Designing a minibinder against a Hahella DUF4325 protein

The target is a DUF4325 domain-containing protein from Hahella, and the sequence used here may be just one domain of it.

Target sequence: MNEIQPLNIAPEHNIDCQPMLYTLKGEFEKTVLLMRFSGTYGYGCKGNTDARYMTAMTHASIAFADPDALVFDFSKLTYEWGDAMAGVIAAGCERELETLVIAGEMAQEGLISLVDSEMMMEPSEVVFISLESANERLKHLLGAC

The site combines loop residues, including Y43, E80 and W81, with helical ones, including D83, E109, S113, D116, S117 and E118. It offers aromatic rings alongside acidic side chains. The binder has 92 residues and meets this surface with its first two helices.

Starting binder: NRKLRRVAYLTNFVQKKLENGESLDPEVYQEFFYEIADLIYDIVYDPDLEISDEAFDLYYQIIDVLEEEEFDEDSVVEVYELQKQLVEVLEQ

Predicted complex (target, then binder):
């Protein structure tokens, strides 16, 4: 059976993706890719297709924009649990991109738990509640302060 | 112990769903509890940890319920209650 069918690159649940760029101004200017995902991430393994979509969109955006750093904006994302999200947050790893996460009220506890237990990272160094606080951390990491 | 913190977080997630009176889909929660059981396995068989006989007994009771021929909403509650007890034992 040699049936050619369309590939639909889509999440399993309602997740919108808005890639954005900004310049982080300090002693040196750096380009930041801001990946906003909003909506609802599936529980546990039901989020695996959601994570695959988010990773694909992030990889494509990294390839197109060639940024100096990566920030995930999950301020409007509902995320409770699902280990595949670790792969999304690690999407910039092959490019050695500094990566931070903005977490809203509906994702903060779940993302802190994920970062701490599955990624073995200090949540206070990765997960932030605002772009302003994330940018202060980025300036430090990038040597721009 | 990071894995124990993860199990505790996931157990609290189920507790919140029960307290809110939410319907617990047995197929979804059976799969979820199997994922948690994998974490618990790694904890109770960690050679660097001293694990009580009670913790092993609770782990096997969880597995026995998960493997029942008919896993229903009562089974979800039963696994949750066993898992809550197990977390309390492991945190001592």
């Amino acid at each position: 059976m040699n049936e050619i069918q369309p590939l639909n690159i889509a999440p399993e649940h309602n997740i919108d993706c808005q890639p954005m760029l900004y310049t982080l101004k300090g002693e040196f200017e750096k380009t930041v890719l801001l990946m906003r995902f909003s909506g609802t991430y599936g529980y546990g393994c039901k989020g695996n297709t959601d994570a695959r979509y988010m990773t694909a969109m992030t990889h494509a955006s990294i390839a197109f924009a060639d940024p100096d750093a990566l920030v995930f904006d999950f301020s409007k994302l509902t995320y409770e649990w699902g280990d595949a999200m670790a792969g999304v947050i690690a999407a910039g790893c092959e490019r050695e991109l500094e990566t931070l996460v903005i977490a809203g009220e509906m994702a903060q506890e779940g993302l802190i738990s994920l970062v701490d237990s599955e990624m073995m990272m200090e949540p206070s160094e990765v997960v932030f509640i605002s772009l302003e606080s994330a940018n202060e951390r980025l300036k430090h990491l990038l040597g721009a302060c | 112990n990071r894995k124990l913190r993860r199990v505790a977080y996931l157990t609290n997630f189920v507790q919140k769903k029960l307290e809110n009176g939410e319907s617990l889909d047995p197929e979804v929660y059976q799969e979820f509890f199997y994922e948690i059981a994998d974490l618990i396995y790694d904890i109770v068989y960690d050679p660097d940890l001293e694990i009580s006989d009670e913790a092993f007994d609770l782990y096997y009771q969880i597995i026995d319920v998960l493997e029942e021929e008919e896993f229903d909403e009562d089974s979800v509650v039963e696994v949750y209650e066993l898992q809550k007890q197990l977390v309390e034992v492991l945190e001592q």

All structures and binding effects here are computed, not measured, and may be mistaken. Each trial alters the working design, meaning the best so far. Changes always refer to the binder.

Problem 1. Binder R2, in helix 1, forms a salt bridge and a hydrogen bond with target D116 and rests against S117 and M120. Is R2D positive, negative or null for affinity?

Solution. Negative, by prediction, and no reliable bound arrangement emerges. Aspartate probably replaces attraction to D116 with repulsion. R2 stays.

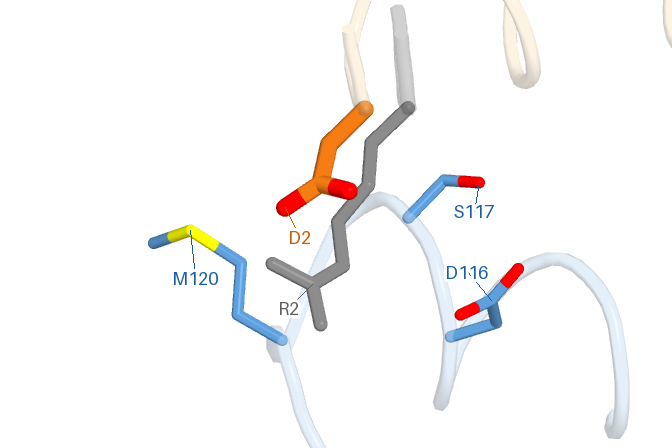
R2D near target D116, S117 and M120, with the old side chain gray, the new one orange and target residues blue. Dashes in these pictures mark polar contacts in a single prediction; the description keeps to bonds found in a majority of the models.

Problem 2. In helix 2, binder E31 touches target C45 and pairs with K46, while binder E35 lies against target W81. Does E31W+E35I gain or lose affinity?

Solution. It is predicted to lose affinity and cannot be placed with confidence. Lost charge pairing or added bulk could be responsible, but the two changes cannot be judged separately. Both are dropped.

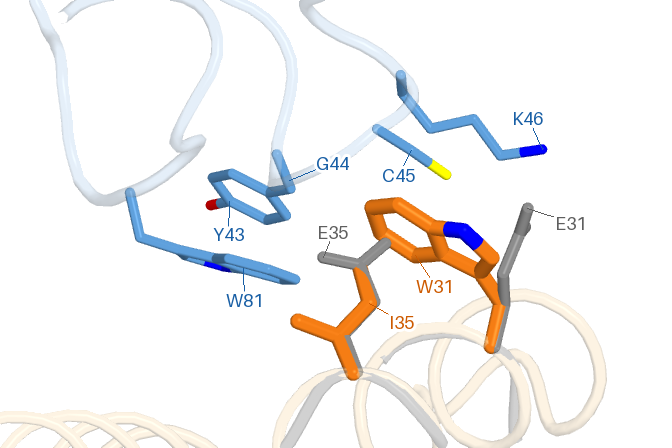
E31W+E35I, laid onto the earlier design's pose, near target Y43, C45, K46 and W81.

Problem 3. Should R2I, which removes the arginine contacting target D116, S117 and M120, leave binding intact or change it?

Solution. It should leave predicted binding about intact. Isoleucine touches only S117, and binder E31 loses target C45. The salt bridge thus looks dispensable, which suggests that aspartate's trouble is its negative charge. The working design keeps R2.

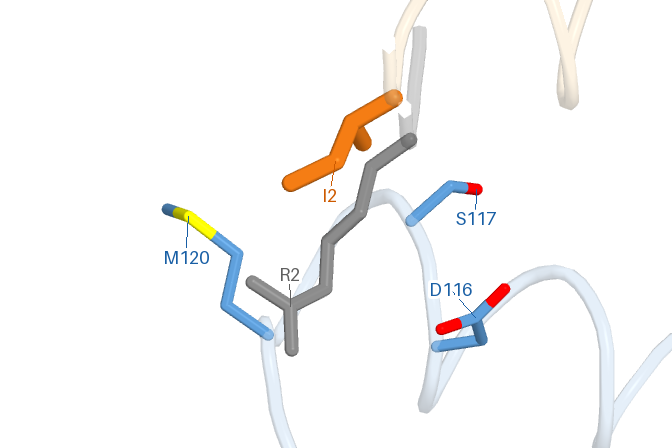
R2I beside target D116, S117 and M120.

Problem 4. Binder F13, in helix 1, sits against target Y43, E80 and W81. If built, would F13I beat the working design?

Solution. Most likely, yes, according to the prediction. Isoleucine keeps E80 and W81 but leaves Y43. Binder Y9 now also leans on E80, and binder K17 forms a salt bridge with it. The smaller side chain may let its neighbours settle around that glutamate. F13I is carried forward.

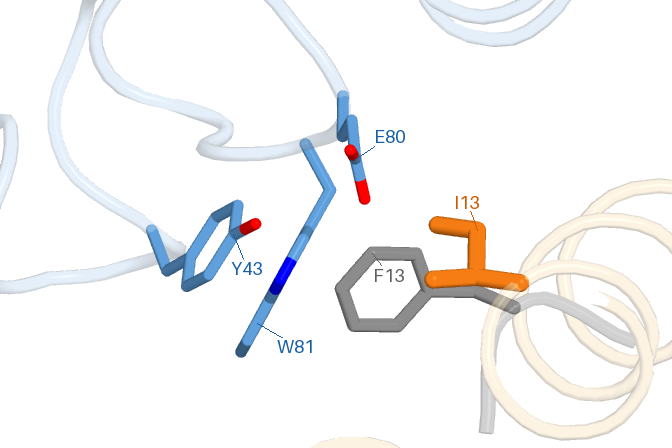
F13I among target Y43, E80 and W81.

Problem 5. Binder R6, in helix 1, makes salt bridges with target D83 and E118, hydrogen bonds to S113 and touches S117. Does R6N rate as positive, negative or null?

Solution. Negative, the calculation suggests, with no dependable placement on the target. Asparagine is short and neutral, so it presumably cannot replace an arginine that spans the acidic side chains. R6 is retained.

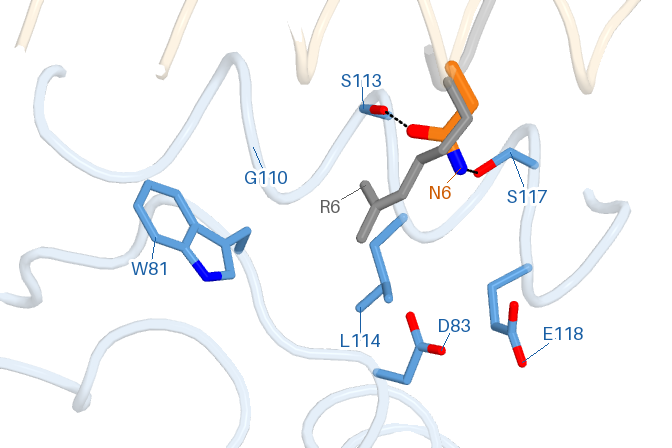
R6N facing target D83, S113, S117 and E118.

Problem 6. Binder I13 contacts target E80 and W81. Does the I13Y variant gain or lose affinity?

Solution. It loses predicted affinity. Tyrosine keeps both contacts and hydrogen bonds to E80, and binder E35 gains a bond to the backbone of target C45. However, binder Y9 no longer leans on E80. A large polar side chain may disturb the fit here by more than its new bond repays. I13 stays.

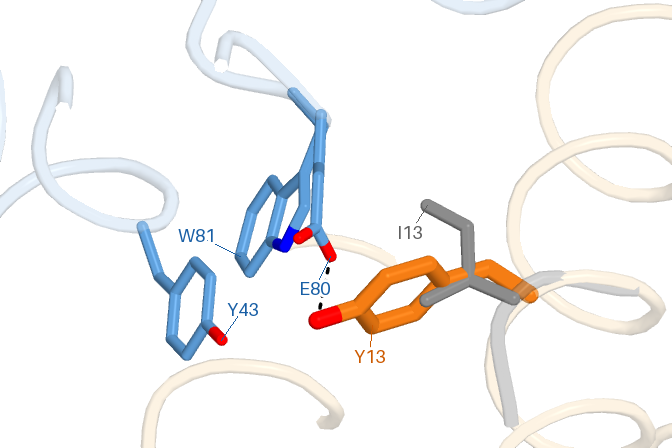
I13Y next to target Y43, E80 and W81.

Problem 7. Would R6Q, replacing the arginine that pairs with target D83 and E118 and contacts S113 and S117, preserve binding or alter it?

Solution. It is expected to alter it for the worse. Glutamine touches and hydrogen bonds to S117, but the salt bridges and the S113 bond disappear. Binder K17 gains target Y43, while binder I13 loses W81. Both neutral amides fall short, pointing to a need for arginine's charge and reach, and R6 remains.

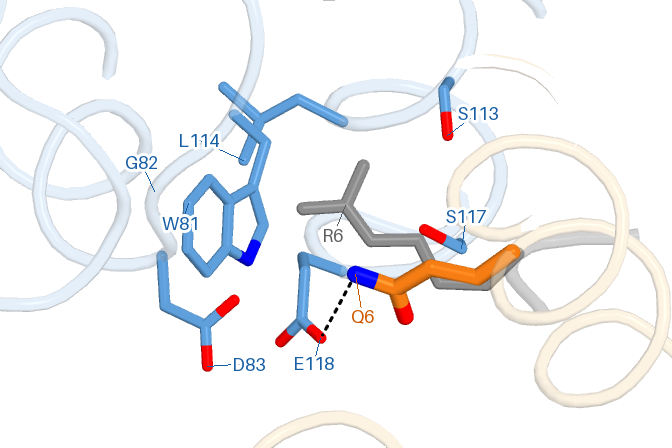
R6Q near target D83, S113, S117 and E118.

Problem 8. Binder E31 now rests on target C45. Would an E31D variant outdo the working design?

Solution. Probably not; the two are predicted to be about even. The shorter aspartate only grazes C45, so that contact seems to contribute little. E31 is kept.

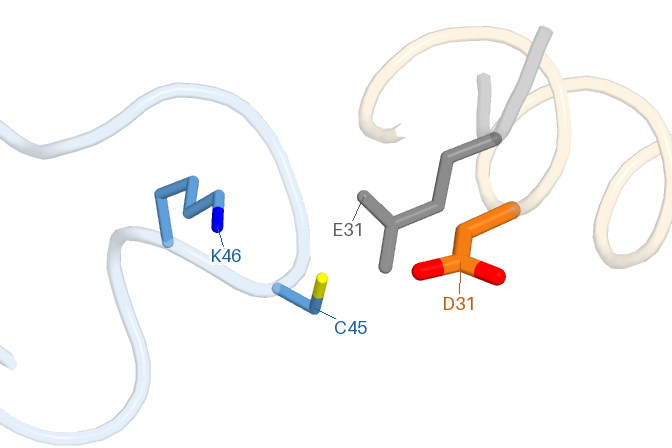
E31D beside target C45 and K46.

Problem 9. Binder F32, in helix 2, lies against target W81. Is the effect of F32M positive, negative or null?

Solution. Positive, as modelled. Methionine reaches both W81 and Y43. Binder K17 and V28 also gain Y43, and V28 touches target K46, although binder Y9 loses some contact with E80, and I13 and E35 with W81. A flexible nonpolar chain may fit the two aromatic residues better than a rigid ring does. F32M joins the working design.

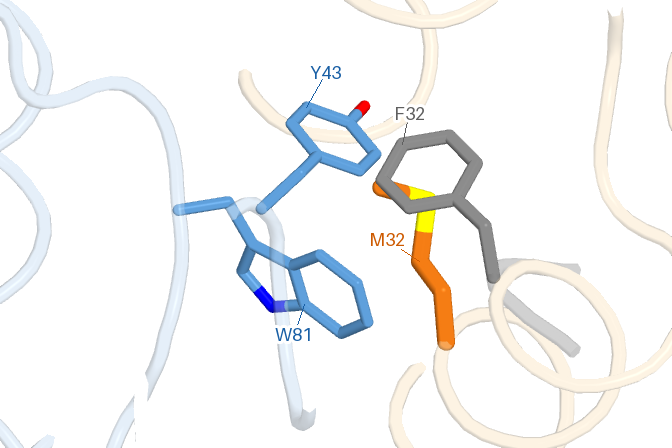
F32M with target Y43 and W81.

Problem 10. Binder E35 hydrogen bonds to target W81 and sits near the like charges of D83 and E118. Is affinity gained or lost with E35Q?

Solution. The prediction is a gain. Glutamine keeps the W81 bond and adds one to D83. Among other shifts, binder Y9 regains its packing on target E80 and binder E31 meets G44. An amide of nearly the same shape probably relieves repulsion, and unlike a carboxylate it can donate a hydrogen bond to an acid. E35Q is adopted.

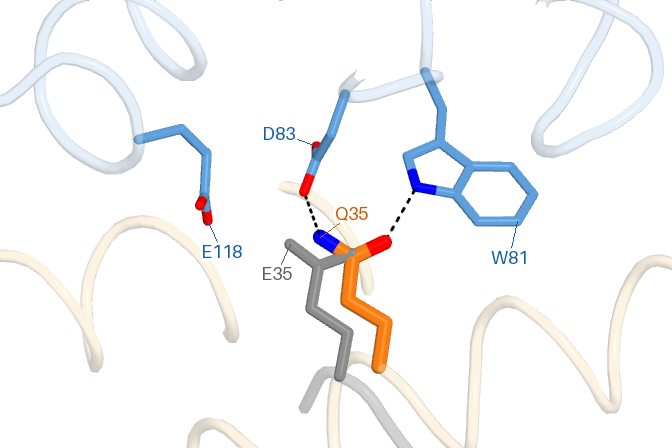
E35Q near target W81, D83 and E118.

Problem 11. Binder I13 now touches only target E80. Should I13F, restoring the original residue, leave binding as it is or change it?

Solution. Computed binding stays about the same. Phenylalanine contacts E80 and Y43, while binder K17 loses its packing on Y43, so one contact may simply replace another. Isoleucine's earlier advantage seems to depend on its surroundings, which now include M32 and Q35. I13 remains.

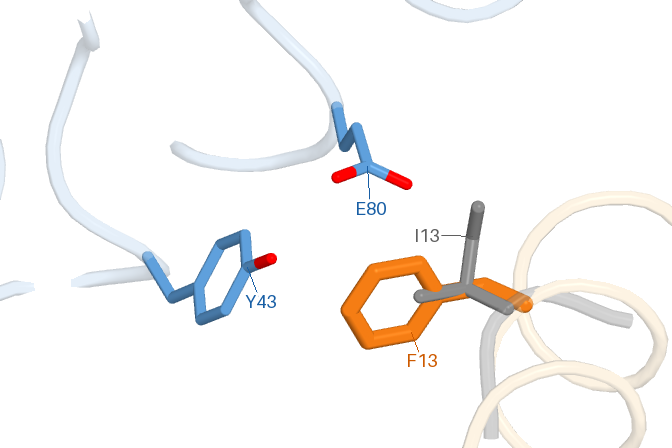
I13F beside target Y43 and E80.

Problem 12. Binder L10, in helix 1, presses against target W81. Would L10I beat the working design?

Solution. No; it is predicted to fall far short. Isoleucine still touches W81, but binder I13 loses target E80, K17 loses its hydrogen bond to Y43, and E31 loses G44. Isoleucine branches closer to the backbone than leucine, which may shift how the helix sits, though the contacts do not fully explain so large a drop. L10 stays.

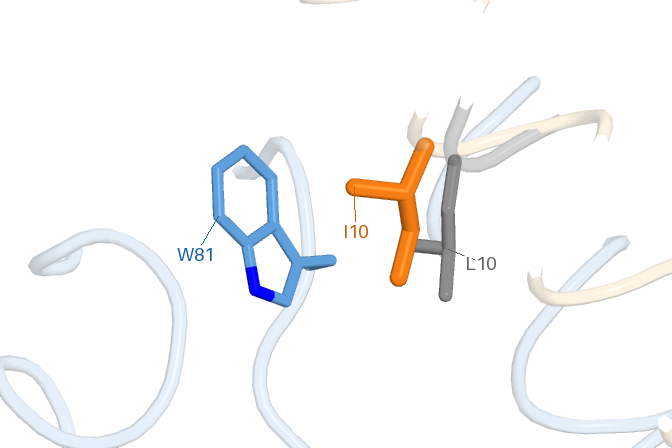
L10I against target W81.

Problem 13. Binder K17, in helix 1, lies against and hydrogen bonds to target Y43, and forms a salt bridge with E80. Is K17I positive, negative or null?

Solution. Negative, most likely, in the model. Isoleucine keeps only the nonpolar contact with Y43. Binder K16 takes up a salt bridge with E80, but this apparently cannot make up for losing the charged tip at position 17. K17 is retained.

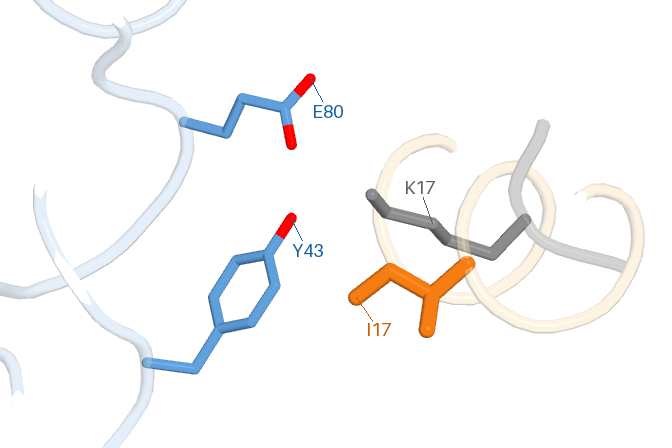
K17I near target Y43 and E80.

Problem 14. Binder I13 rests against target E80. Does I13R gain or lose affinity?

Solution. It is computed to lose affinity. Arginine forms a salt bridge with E80, but binder E31 loses target G44 and W81, and Q35 loses its bond to W81. As with tyrosine, a polar bond to E80 seems to come at the expense of the surrounding fit. The working design keeps I13.

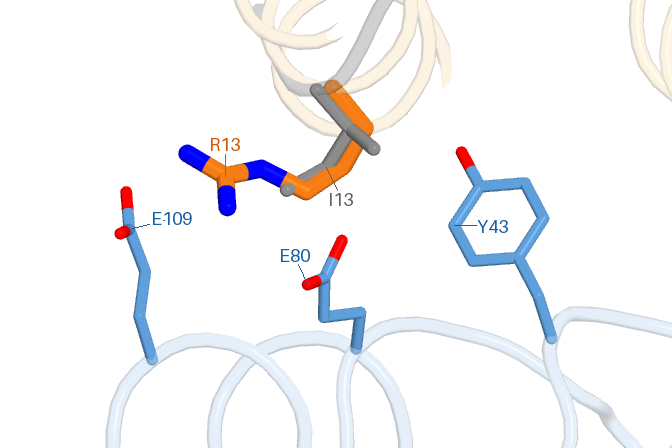
I13R among target Y43, E80 and E109.

Problem 15. Binder Y9, in helix 1, hydrogen bonds to the backbone of target E80 and lies across E80, E109, G110 and S113. Should Y9R leave binding intact or change it?

Solution. It is predicted to change it greatly for the worse, leaving no trustworthy bound structure. Despite the nearby acids, arginine probably cannot replace a flat ring that covers the target helix while its hydroxyl holds the loop. Y9 stays.

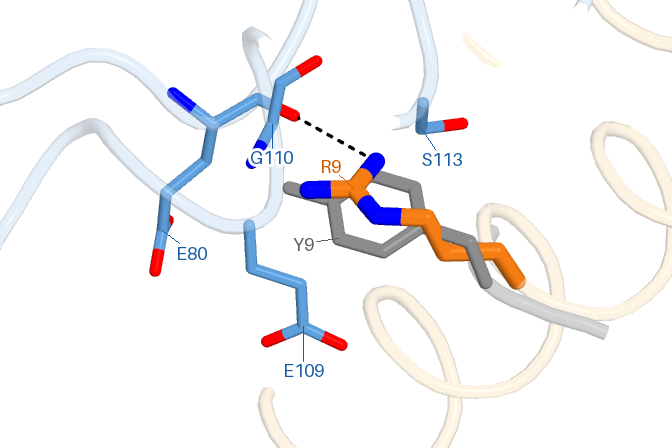
Y9R facing target E80, E109, G110 and S113.

Problem 16. K17M replaces the lysine that bonds to target Y43 and pairs with E80. Would it bind better than the working design?

Solution. No; its predicted binding is far weaker. Methionine touches Y43 and binder Q35 gains packing on target W81, but the lysine's polar bonds are gone. Since methionine is similarly long and flexible, the charged tip looks like the missing feature. The absence of a substitute bridge from binder K16 may explain why the loss exceeds that of K17I. K17 remains.

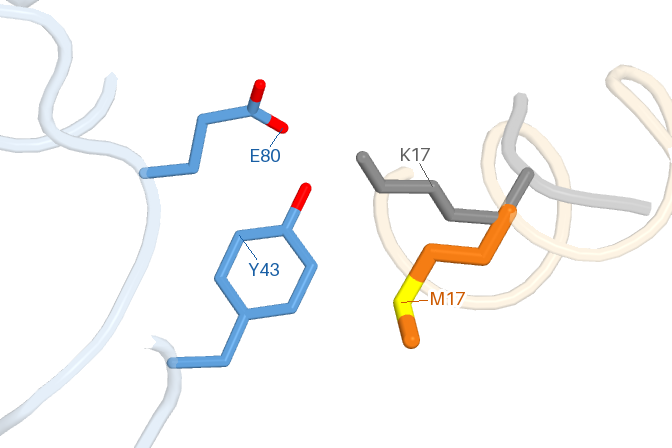
K17M beside target Y43 and E80.

Problem 17. Binder R2 pairs with target D116, touches M120 and bonds to S117 through its own backbone. Binder I36, in helix 2, has no lasting target contact. Does R2A+I36A rate as positive, negative or null?

Solution. Positive, by prediction. A2 sits against D116 and S117, while A36 makes no lasting contact either. Binder R6 gains packing on target W81, L114 and E118, although K17 loses its hydrogen bond to Y43 and E31 leaves G44 and W81. Smaller side chains may let the helices seat R6 more snugly, but neither change can be credited alone. Both are carried forward.

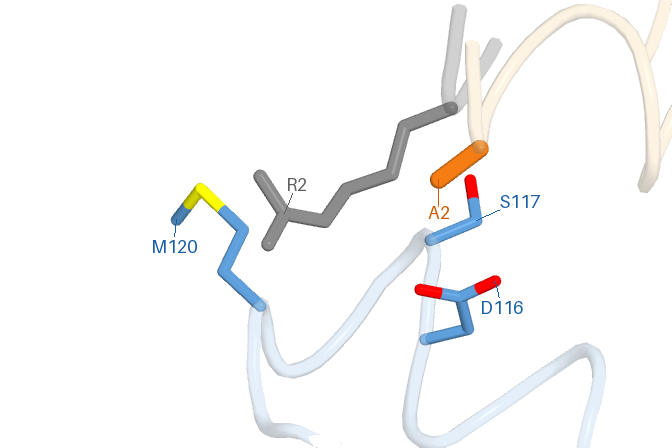
R2A near target D116, S117 and M120.

Problem 18. Binder A2 touches target D116 and S117, and binder L10 touches W81. Does A2N+L10Y gain or lose affinity?

Solution. It is expected to lose affinity. N2 keeps its predecessor's contacts and adds a hydrogen bond to the D116 backbone, and Y10 still meets W81. Binder I13, K16 and E31 gain contacts, but R6, Y9 and Q35 all lose interactions with W81. Tyrosine may crowd that tryptophan, though its effect cannot be separated from that of A2N. Neither is kept.

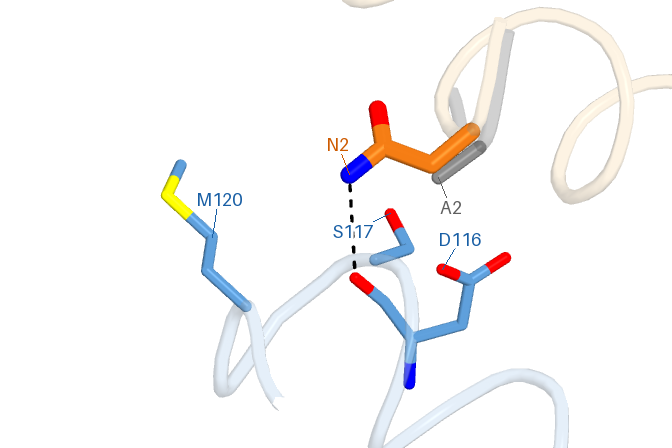
A2N beside target D116, S117 and M120.

The best design overall comes from trial 17 and carries R2A+F13I+F32M+E35Q+I36A. It is predicted to bind far better than the starting binder, with a confidently modelled interface.

Final binder: NAKLRRVAYLTNIVQKKLENGESLDPEVYQEMFYQAADLIYDIVYDPDLEISDEAFDLYYQIIDVLEEEEFDEDSVVEVYELQKQLVEVLEQ

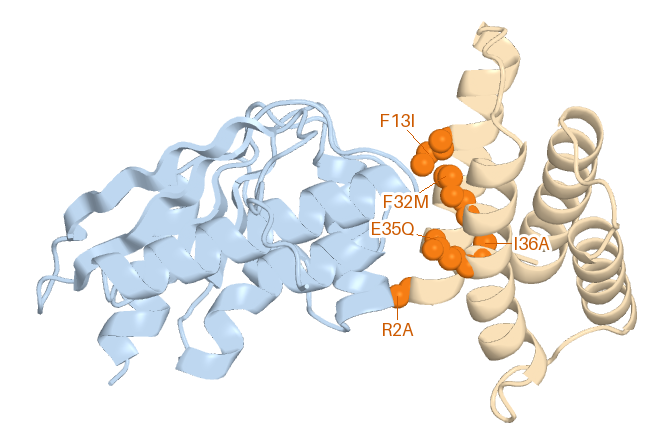
The final complex, with the target pale blue, the binder pale orange and side chains that differ from the start as orange spheres.

For this target, the predictions favor a binder whose first helix supplies arginine at position 6 for target D83 and E118, tyrosine at 9 for the E80 backbone and the surface from E109 to S113, leucine at 10 for W81, and lysine at 17 for E80 and Y43. Position 13 suits a nonpolar residue, with isoleucine matching or beating phenylalanine. On the second helix, they favor flexible methionine at 32 against Y43 and W81, and neutral glutamine at 35 beside the acidic patch. Position 2 needs no salt bridge, and alanine there is favored together with alanine at 36.

The predictions argue against acidic residues at 2 or 35, neutral replacements at 6 or 17, and isoleucine at 10. They also discourage arginine at 9 and tyrosine or arginine at 13, where preserving the fit appears to matter more than offering a partner to a nearby acid.